Mutating a minibinder against a bacterial PIN-family toxin

The starting design is a 65-residue minibinder whose three helices lie against the putative PIN-family toxin component of a bacterial toxin-antitoxin system. Every structure and every effect on binding described here is inferred by computation, not observed in an experiment.

Target sequence: MLVVLDSNVIVAALRSRQGASFELLRQLRDGRFTIAVSVPLALEYEAVLVRHASELGLGSSEAIGLVDYLCDVAQRQEIHFLWRPTLTDPRDEFILELAVAAGCDAIVTHNVRDFAGAHRFGVAVMTPAAFLQRLEEKK

Starting design: MDKKFKKLFEKKYQKIADKFGGVSTSYEDLSEEEQEEAYNRFLANNPYEKLSEKQKEMLEEFLER

On binder helix 1, F9, Y13, I16 and F20 cover a largely nonpolar target surface that includes V39, P40, A42, L43 and C71. The following loop runs past target R76 and E78. Helix 2 gathers around target F81 and extends toward target E44 and R91, while helix 3 rests on the target helix bearing E46, A47 and V50. Each round mutates the working design, the best binder so far, and is compared with it.

1. What happens with V to E at position 23, T to V at position 25 and A to G at position 44? Predicted affinity decreases. In the binder's loop, position 23 trades packing on target R76 for a backbone hydrogen bond with target E78, while position 25 loses its hydrogen bonds to E78. On helix 2, glycine only grazes target R91, and binder N45 and R41 lose polar contacts too. Any of these losses could contribute.

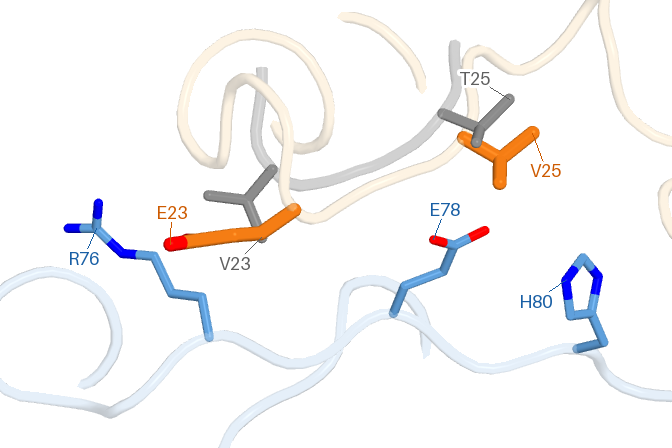
V to E at position 23 and T to V at position 25, with old side chains gray, new ones orange and target R76, E78 and H80 blue. Each close-up shows one of several predicted models, with close polar atoms joined by dashes; the text counts only contacts that most of the models share.

2. How does the design fare with Y to N at position 13, T to K at position 25 and R to F at position 41? Predicted affinity decreases sharply. The original residues supply packing around target V39 and L43, hydrogen bonds to target E78 and a salt bridge to target E97. The variant cannot be placed reliably on the target, so there are no new contacts to interpret.

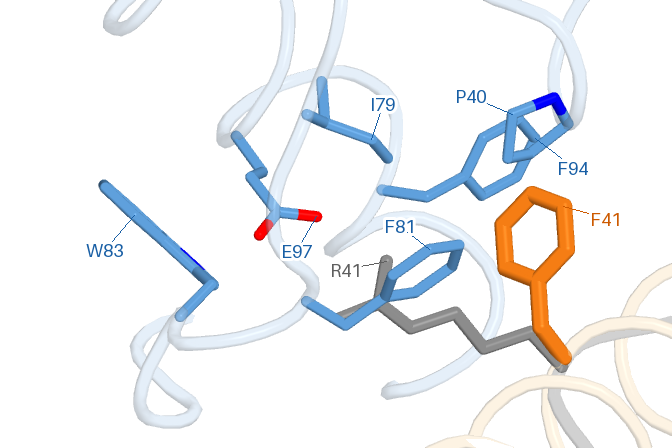
R to F at position 41, overlaid on the earlier design's pose near target F81, F94 and E97.

3. What does N to R at position 45 do? Predicted affinity stays about level. On helix 2, arginine adds a salt bridge to target E44 and reaches target F94, but gives up asparagine's hydrogen bond to the backbone of target R91. Gains and losses may cancel, and the working design is unchanged.

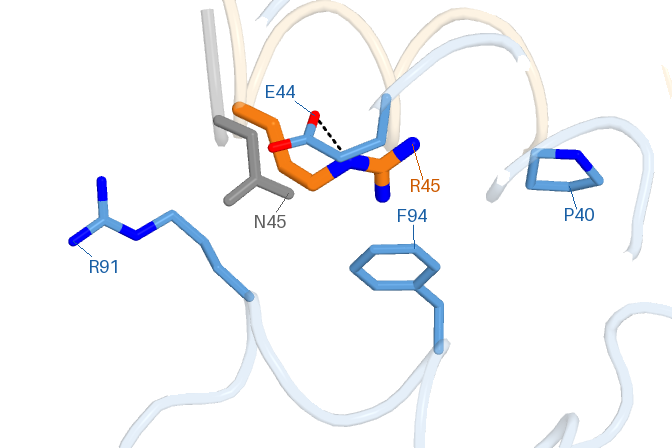
N to R at position 45, beside target E44, R91 and F94.

4. What follows from Y to R at position 13? The result is a decrease in predicted affinity. From helix 1, tyrosine spans target V39, P40, L43 and F81, whereas arginine keeps only V39. A flexible, charged side chain is probably a poor substitute for a broad ring on this nonpolar patch.

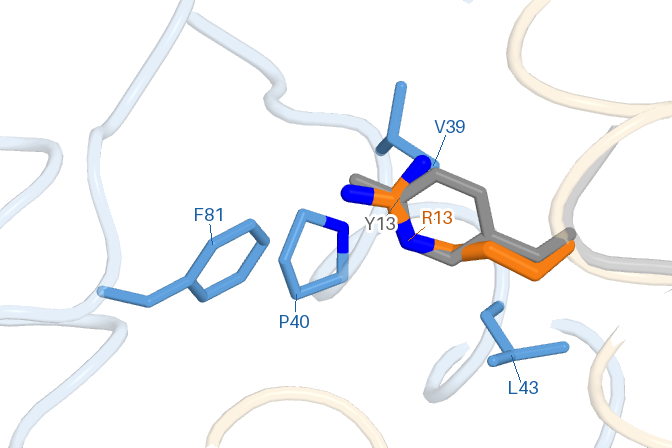
Y to R at position 13, with target V39, P40, L43 and F81.

5. How does K to R at position 12 compare? There is little change in predicted affinity. Either helix 1 residue lays its long stem on target L43 and pairs its positive charge with target E46, so the chemistry is conserved. Lysine stays.

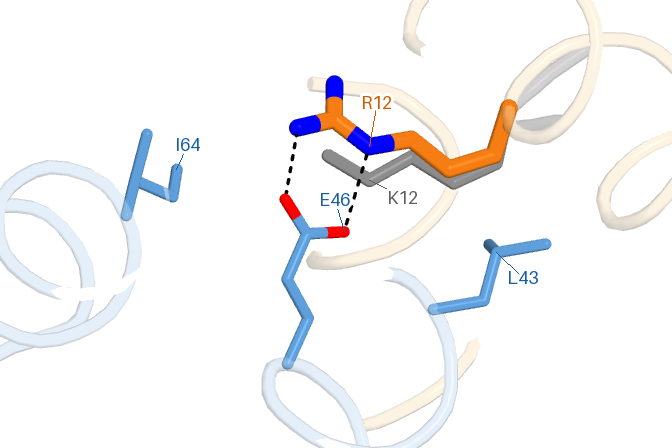
K to R at position 12, near target L43 and E46.

6. What comes of E to I at position 34? Predicted affinity is much the same. This helix 2 position shifts from target F81 to neighboring H80, while binder R41 exchanges its salt bridge with target E97 for a hydrogen bond to the backbone of target P90. The contacts seem rearranged without net benefit, and the mutation is not kept.

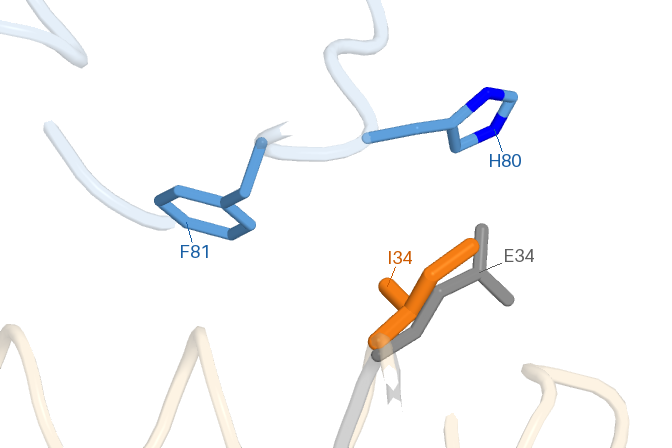
E to I at position 34, next to target H80 and F81.

7. What if Y to R at position 13 comes with V to L at position 23 and E to I at position 37? Predicted affinity decreases. Arginine touches target V39 and L43 but misses P40 and F81. The loop leucine leaves target R76, while isoleucine on helix 2 maintains contact with target F81. Round 4 suggests that losing the tyrosine could be enough to explain this.

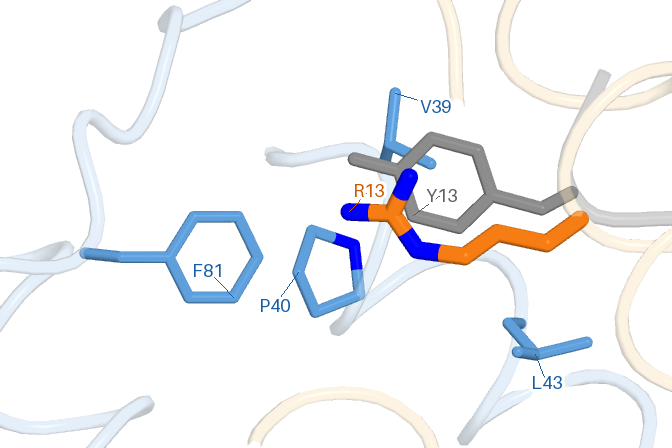
Y to R at position 13, facing target V39, P40, L43 and F81.

8. What is the effect of N to L at position 45? Predicted affinity hardly moves. Leucine still lies against target E44 and R91 and adds F94, but its side chain cannot hydrogen-bond to the R91 backbone. As in round 3, extra packing may offset a lost bond. The starting design remains the working design.

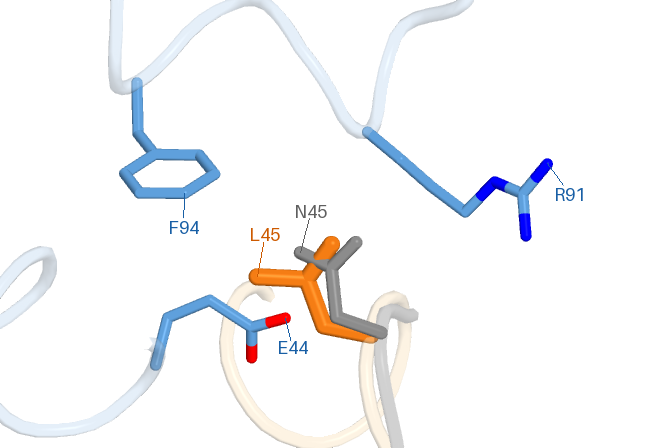
N to L at position 45, among target E44, R91 and F94.

9. Where does F to V at position 62 lead? Predicted affinity increases greatly. On helix 3, phenylalanine contacts target E46, A47 and V50, while valine leaves A47 and adds S60 and I64. Binder N46 now meets target A47, and binder K19 switches its salt bridge from target D68 to D72. The smaller side chain plausibly lets the helix settle into a better fit. This variant becomes the working design.

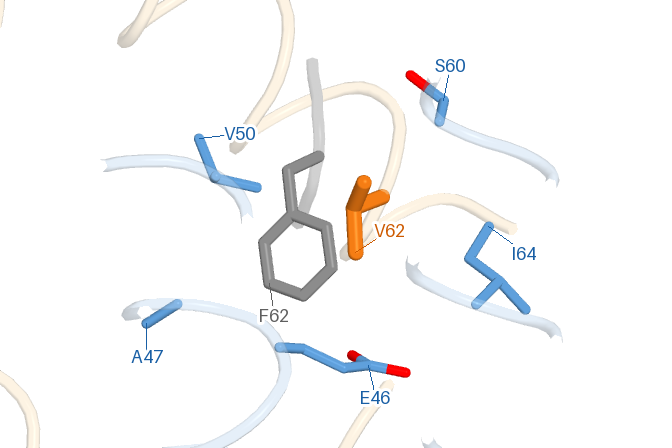
F to V at position 62, with target E46, A47, V50, S60 and I64.

10. What results from K to L at position 12, R to M at position 41 and R to S at position 65? A large decrease in predicted affinity follows. The salt bridges to target E46 and E97 disappear, as does the hydrogen bond from the binder's last residue to target S61. Helix 3 also sheds packing on target A47, V50 and S60. Removing so much positive charge near acidic target residues may be costly, though no single mutation is isolated.

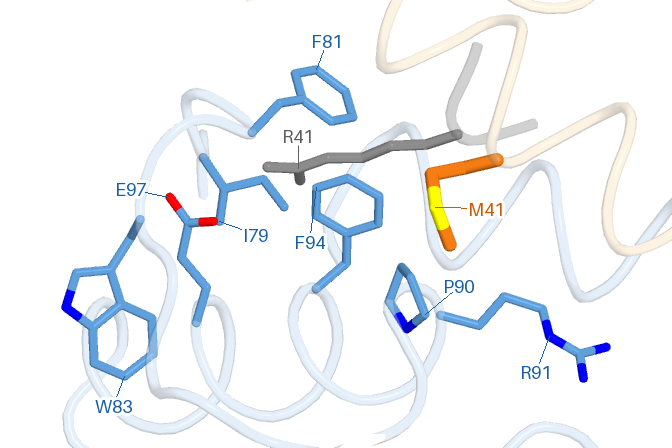
R to M at position 41, near target F81, F94 and E97.

11. How about E to L at position 34, R to M at position 41 and E to N at position 61? Predicted affinity holds roughly steady. Leucine only brushes target H80 and F81, and asparagine on helix 3 preserves a hydrogen bond to target S60. Methionine replaces the salt bridge to target E97 with packing on target F94 and, unlike in round 10, retains F81. That bridge appears dispensable in this combination. None of the mutations is kept.

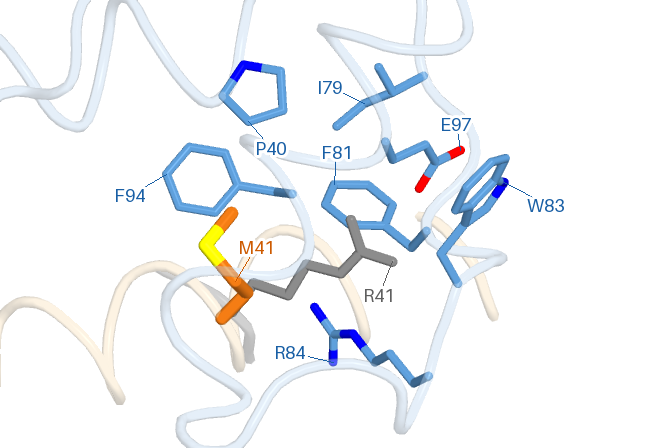
R to M at position 41, with target F81, W83, F94 and E97.

12. What do I to L at position 16, S to A at position 24 and N to R at position 45 do together? They increase predicted affinity. Leucine on helix 1 covers the same target V39, A42 and L43 as isoleucine, and loop position 24 stays at the fringe. Arginine gains salt bridges to target E44 and D92 and packing on F94. That is the most visible change, but the same mutation alone makes little difference in round 3, so the credit belongs to the set. All three enter the working design.

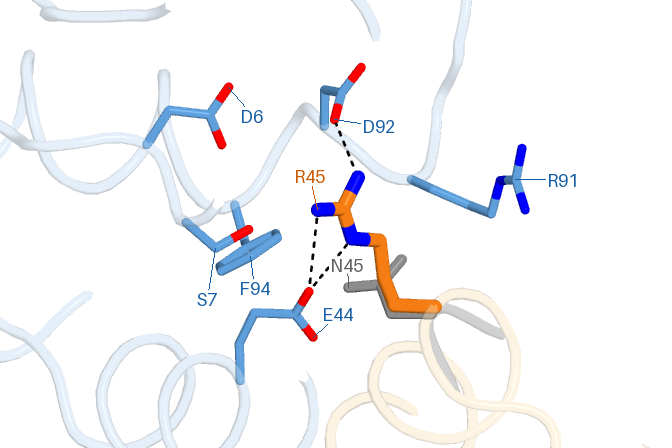
N to R at position 45, beside target E44, R91, D92 and F94.

13. What does K to R at position 12 do in this working design? Predicted affinity decreases. Arginine retains lysine's contacts with target L43 and E46, as in round 5, so the local contacts do not explain the result. The only loss is elsewhere, a hydrogen bond between binder R65 and target S61.

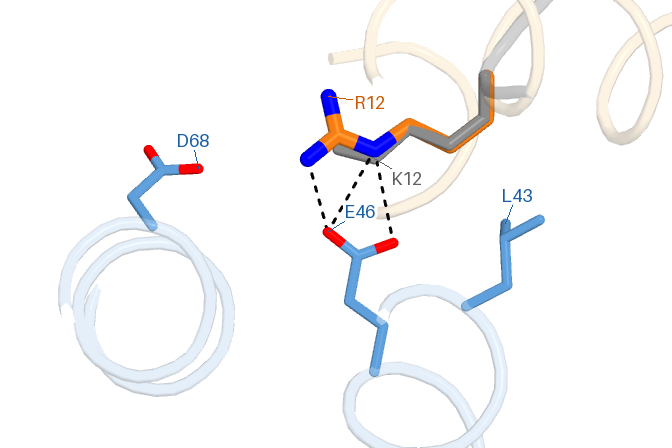
K to R at position 12, with target L43, E46 and D68.

14. What happens with A to Y at position 24, T to H at position 25 and E to N at position 61? The combination decreases predicted affinity. Tyrosine adds packing on target V39, Q77 and E78 and a hydrogen bond to the V39 backbone, and histidine preserves the bonds to E78. However, binder V23 leaves target Q77, and position 61 loses its hydrogen bond to target S60. Bulky rings may strain the loop, but the contacts do not settle the cause.

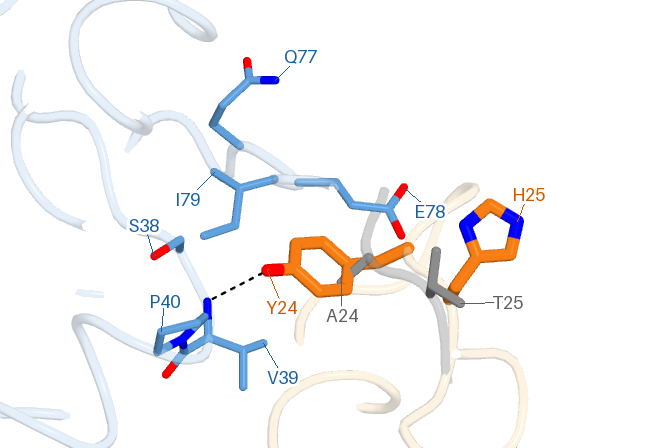
A to Y at position 24 and T to H at position 25, near target V39, Q77 and E78.

15. How does the design respond to L to Y at position 16, E to F at position 37 and R to T at position 45? Its predicted affinity decreases. Tyrosine reaches more of the target and hydrogen-bonds to its E46, and phenylalanine stays on target F81. The short, neutral threonine forfeits the salt bridges to target E44 and D92 and the packing on R91 and F94, while binder R41 loses target E97. These helix 2 losses may outweigh any gain on helix 1.

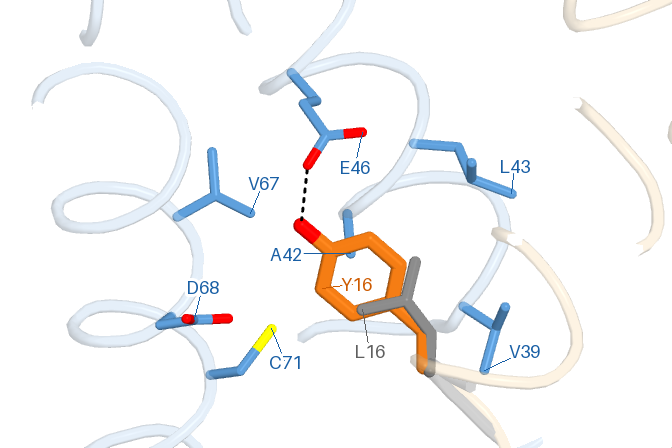
L to Y at position 16, among target V39, A42, L43, E46, V67 and C71.

16. What comes of A to L at position 38 with L to M at position 51? Predicted affinity increases. On helix 2, alanine touches only target F81, whereas leucine also reaches P40 and I79, and binder E33 and E37 now meet target W83. The loop methionine lies against target R51 just as its predecessor does. Better filling of the nonpolar space beside F81 is a plausible reason, though neither mutation is tested alone. Both are carried forward.

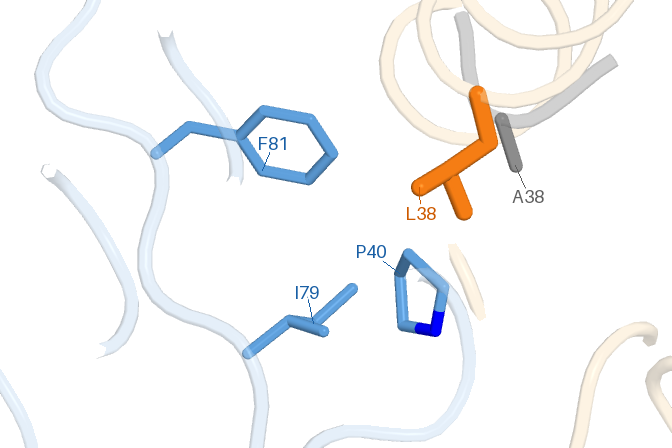
A to L at position 38, with target P40, I79 and F81.

17. What follows from Y to E at position 13 and V to N at position 62? Predicted affinity decreases steeply, and no trustworthy model of the complex emerges. In the working design, tyrosine covers target V39, P40 and L43, and valine's neighbors include target V50 and I64. Charged or polar groups are costly to bury against such surfaces, which probably matters here, although each mutation's share is unknown.

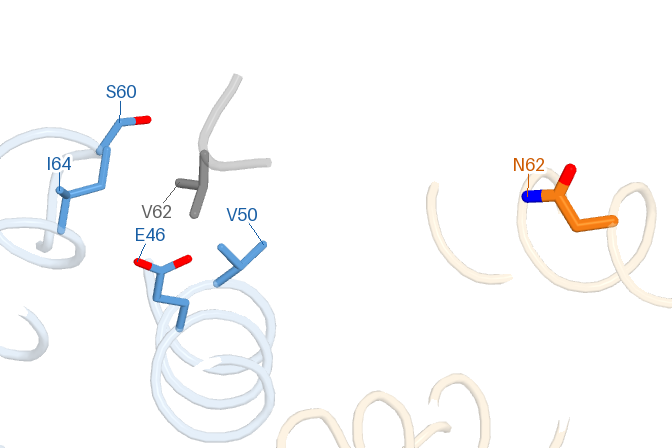
V to N at position 62, overlaid on the earlier design's pose near target E46, V50, S60 and I64.

18. What is the effect of K to R at position 12, M to L at position 58 and E to A at position 64? Predicted affinity is essentially unchanged. Arginine preserves the contacts with target L43 and E46. On helix 3, leucine holds target V50 and S60 but lacks methionine's reach to A53 and G59, and position 64 has no lasting target contact either way. The lost contacts seem peripheral, and the working design stands.

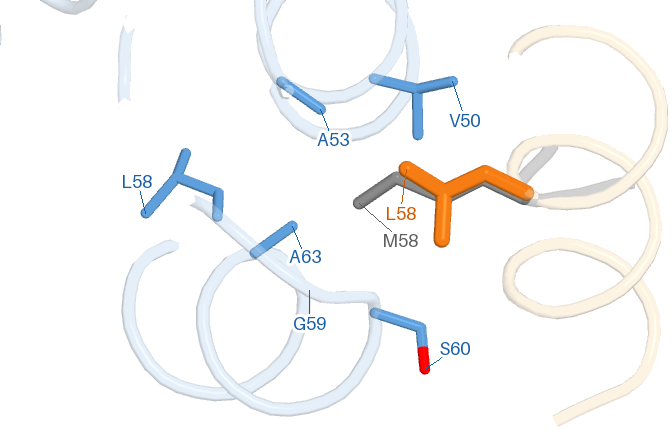
M to L at position 58, beside target V50, A53, G59 and S60.

19. How does K to R at position 12 fare alongside K to R at position 56? No appreciable shift in predicted affinity results. Position 12 again meets target L43 and E46, and position 56 on helix 3 makes no consistent contact with the target before or after. Charge and contacts are conserved, and neither mutation is adopted.

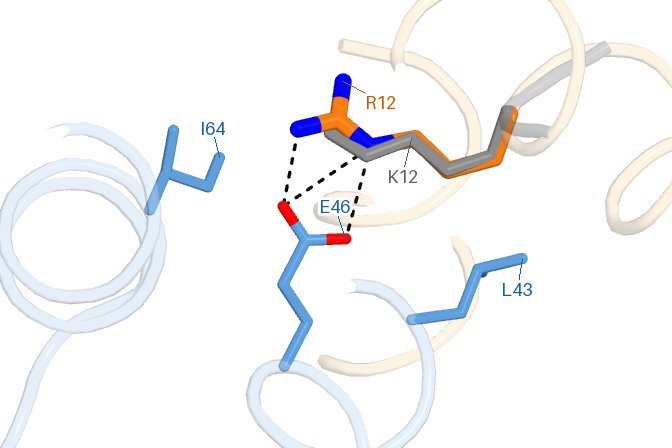
K to R at position 12, near target L43, E46 and I64.

The best design overall is the one from round 16, with a confidently modelled interface and a predicted affinity far above that of the start. It carries I to L at position 16, S to A at position 24, A to L at position 38, N to R at position 45, L to M at position 51 and F to V at position 62.

Final design: MDKKFKKLFEKKYQKLADKFGGVATSYEDLSEEEQEELYNRFLARNPYEKMSEKQKEMLEEVLER

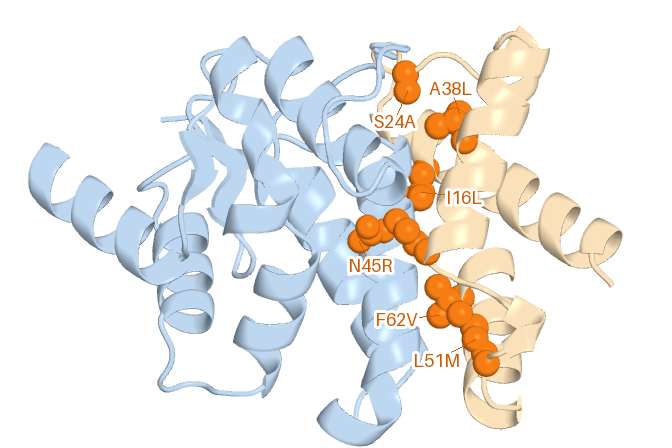
The whole final complex, with the target pale blue, the binder pale orange and the side chains that differ from the start as orange spheres.

Against this target, the predictions favor nonpolar side chains sized to fit their sites. The clearest cases, each isolated by a single mutation, are tyrosine at binder position 13, over target V39, P40 and L43, and a compact valine at position 62, beside target V50 and I64. Within combinations, they also favor leucine at position 38 against target P40, I79 and F81, an aliphatic residue at position 16, and arginine at position 45 near target E44 and D92. Binder F9, F20 and F42 provide further packing but are never varied.

Around this core, the favored design keeps lysine at position 12 for target E46, threonine at position 25 for target E78, and hydrogen-bonding residues at positions 61 and 65 for target S60 and S61. Binder positions 34, 56 and 64 appear tolerant. The predictions argue against a charged or small polar residue at position 13 and a bulky ring at position 62. Less certainly, because the mutations come in groups, they also discourage a polar residue at position 62, large rings at positions 24 and 25, and stripping the positive charges from positions 12, 41 and 65 together.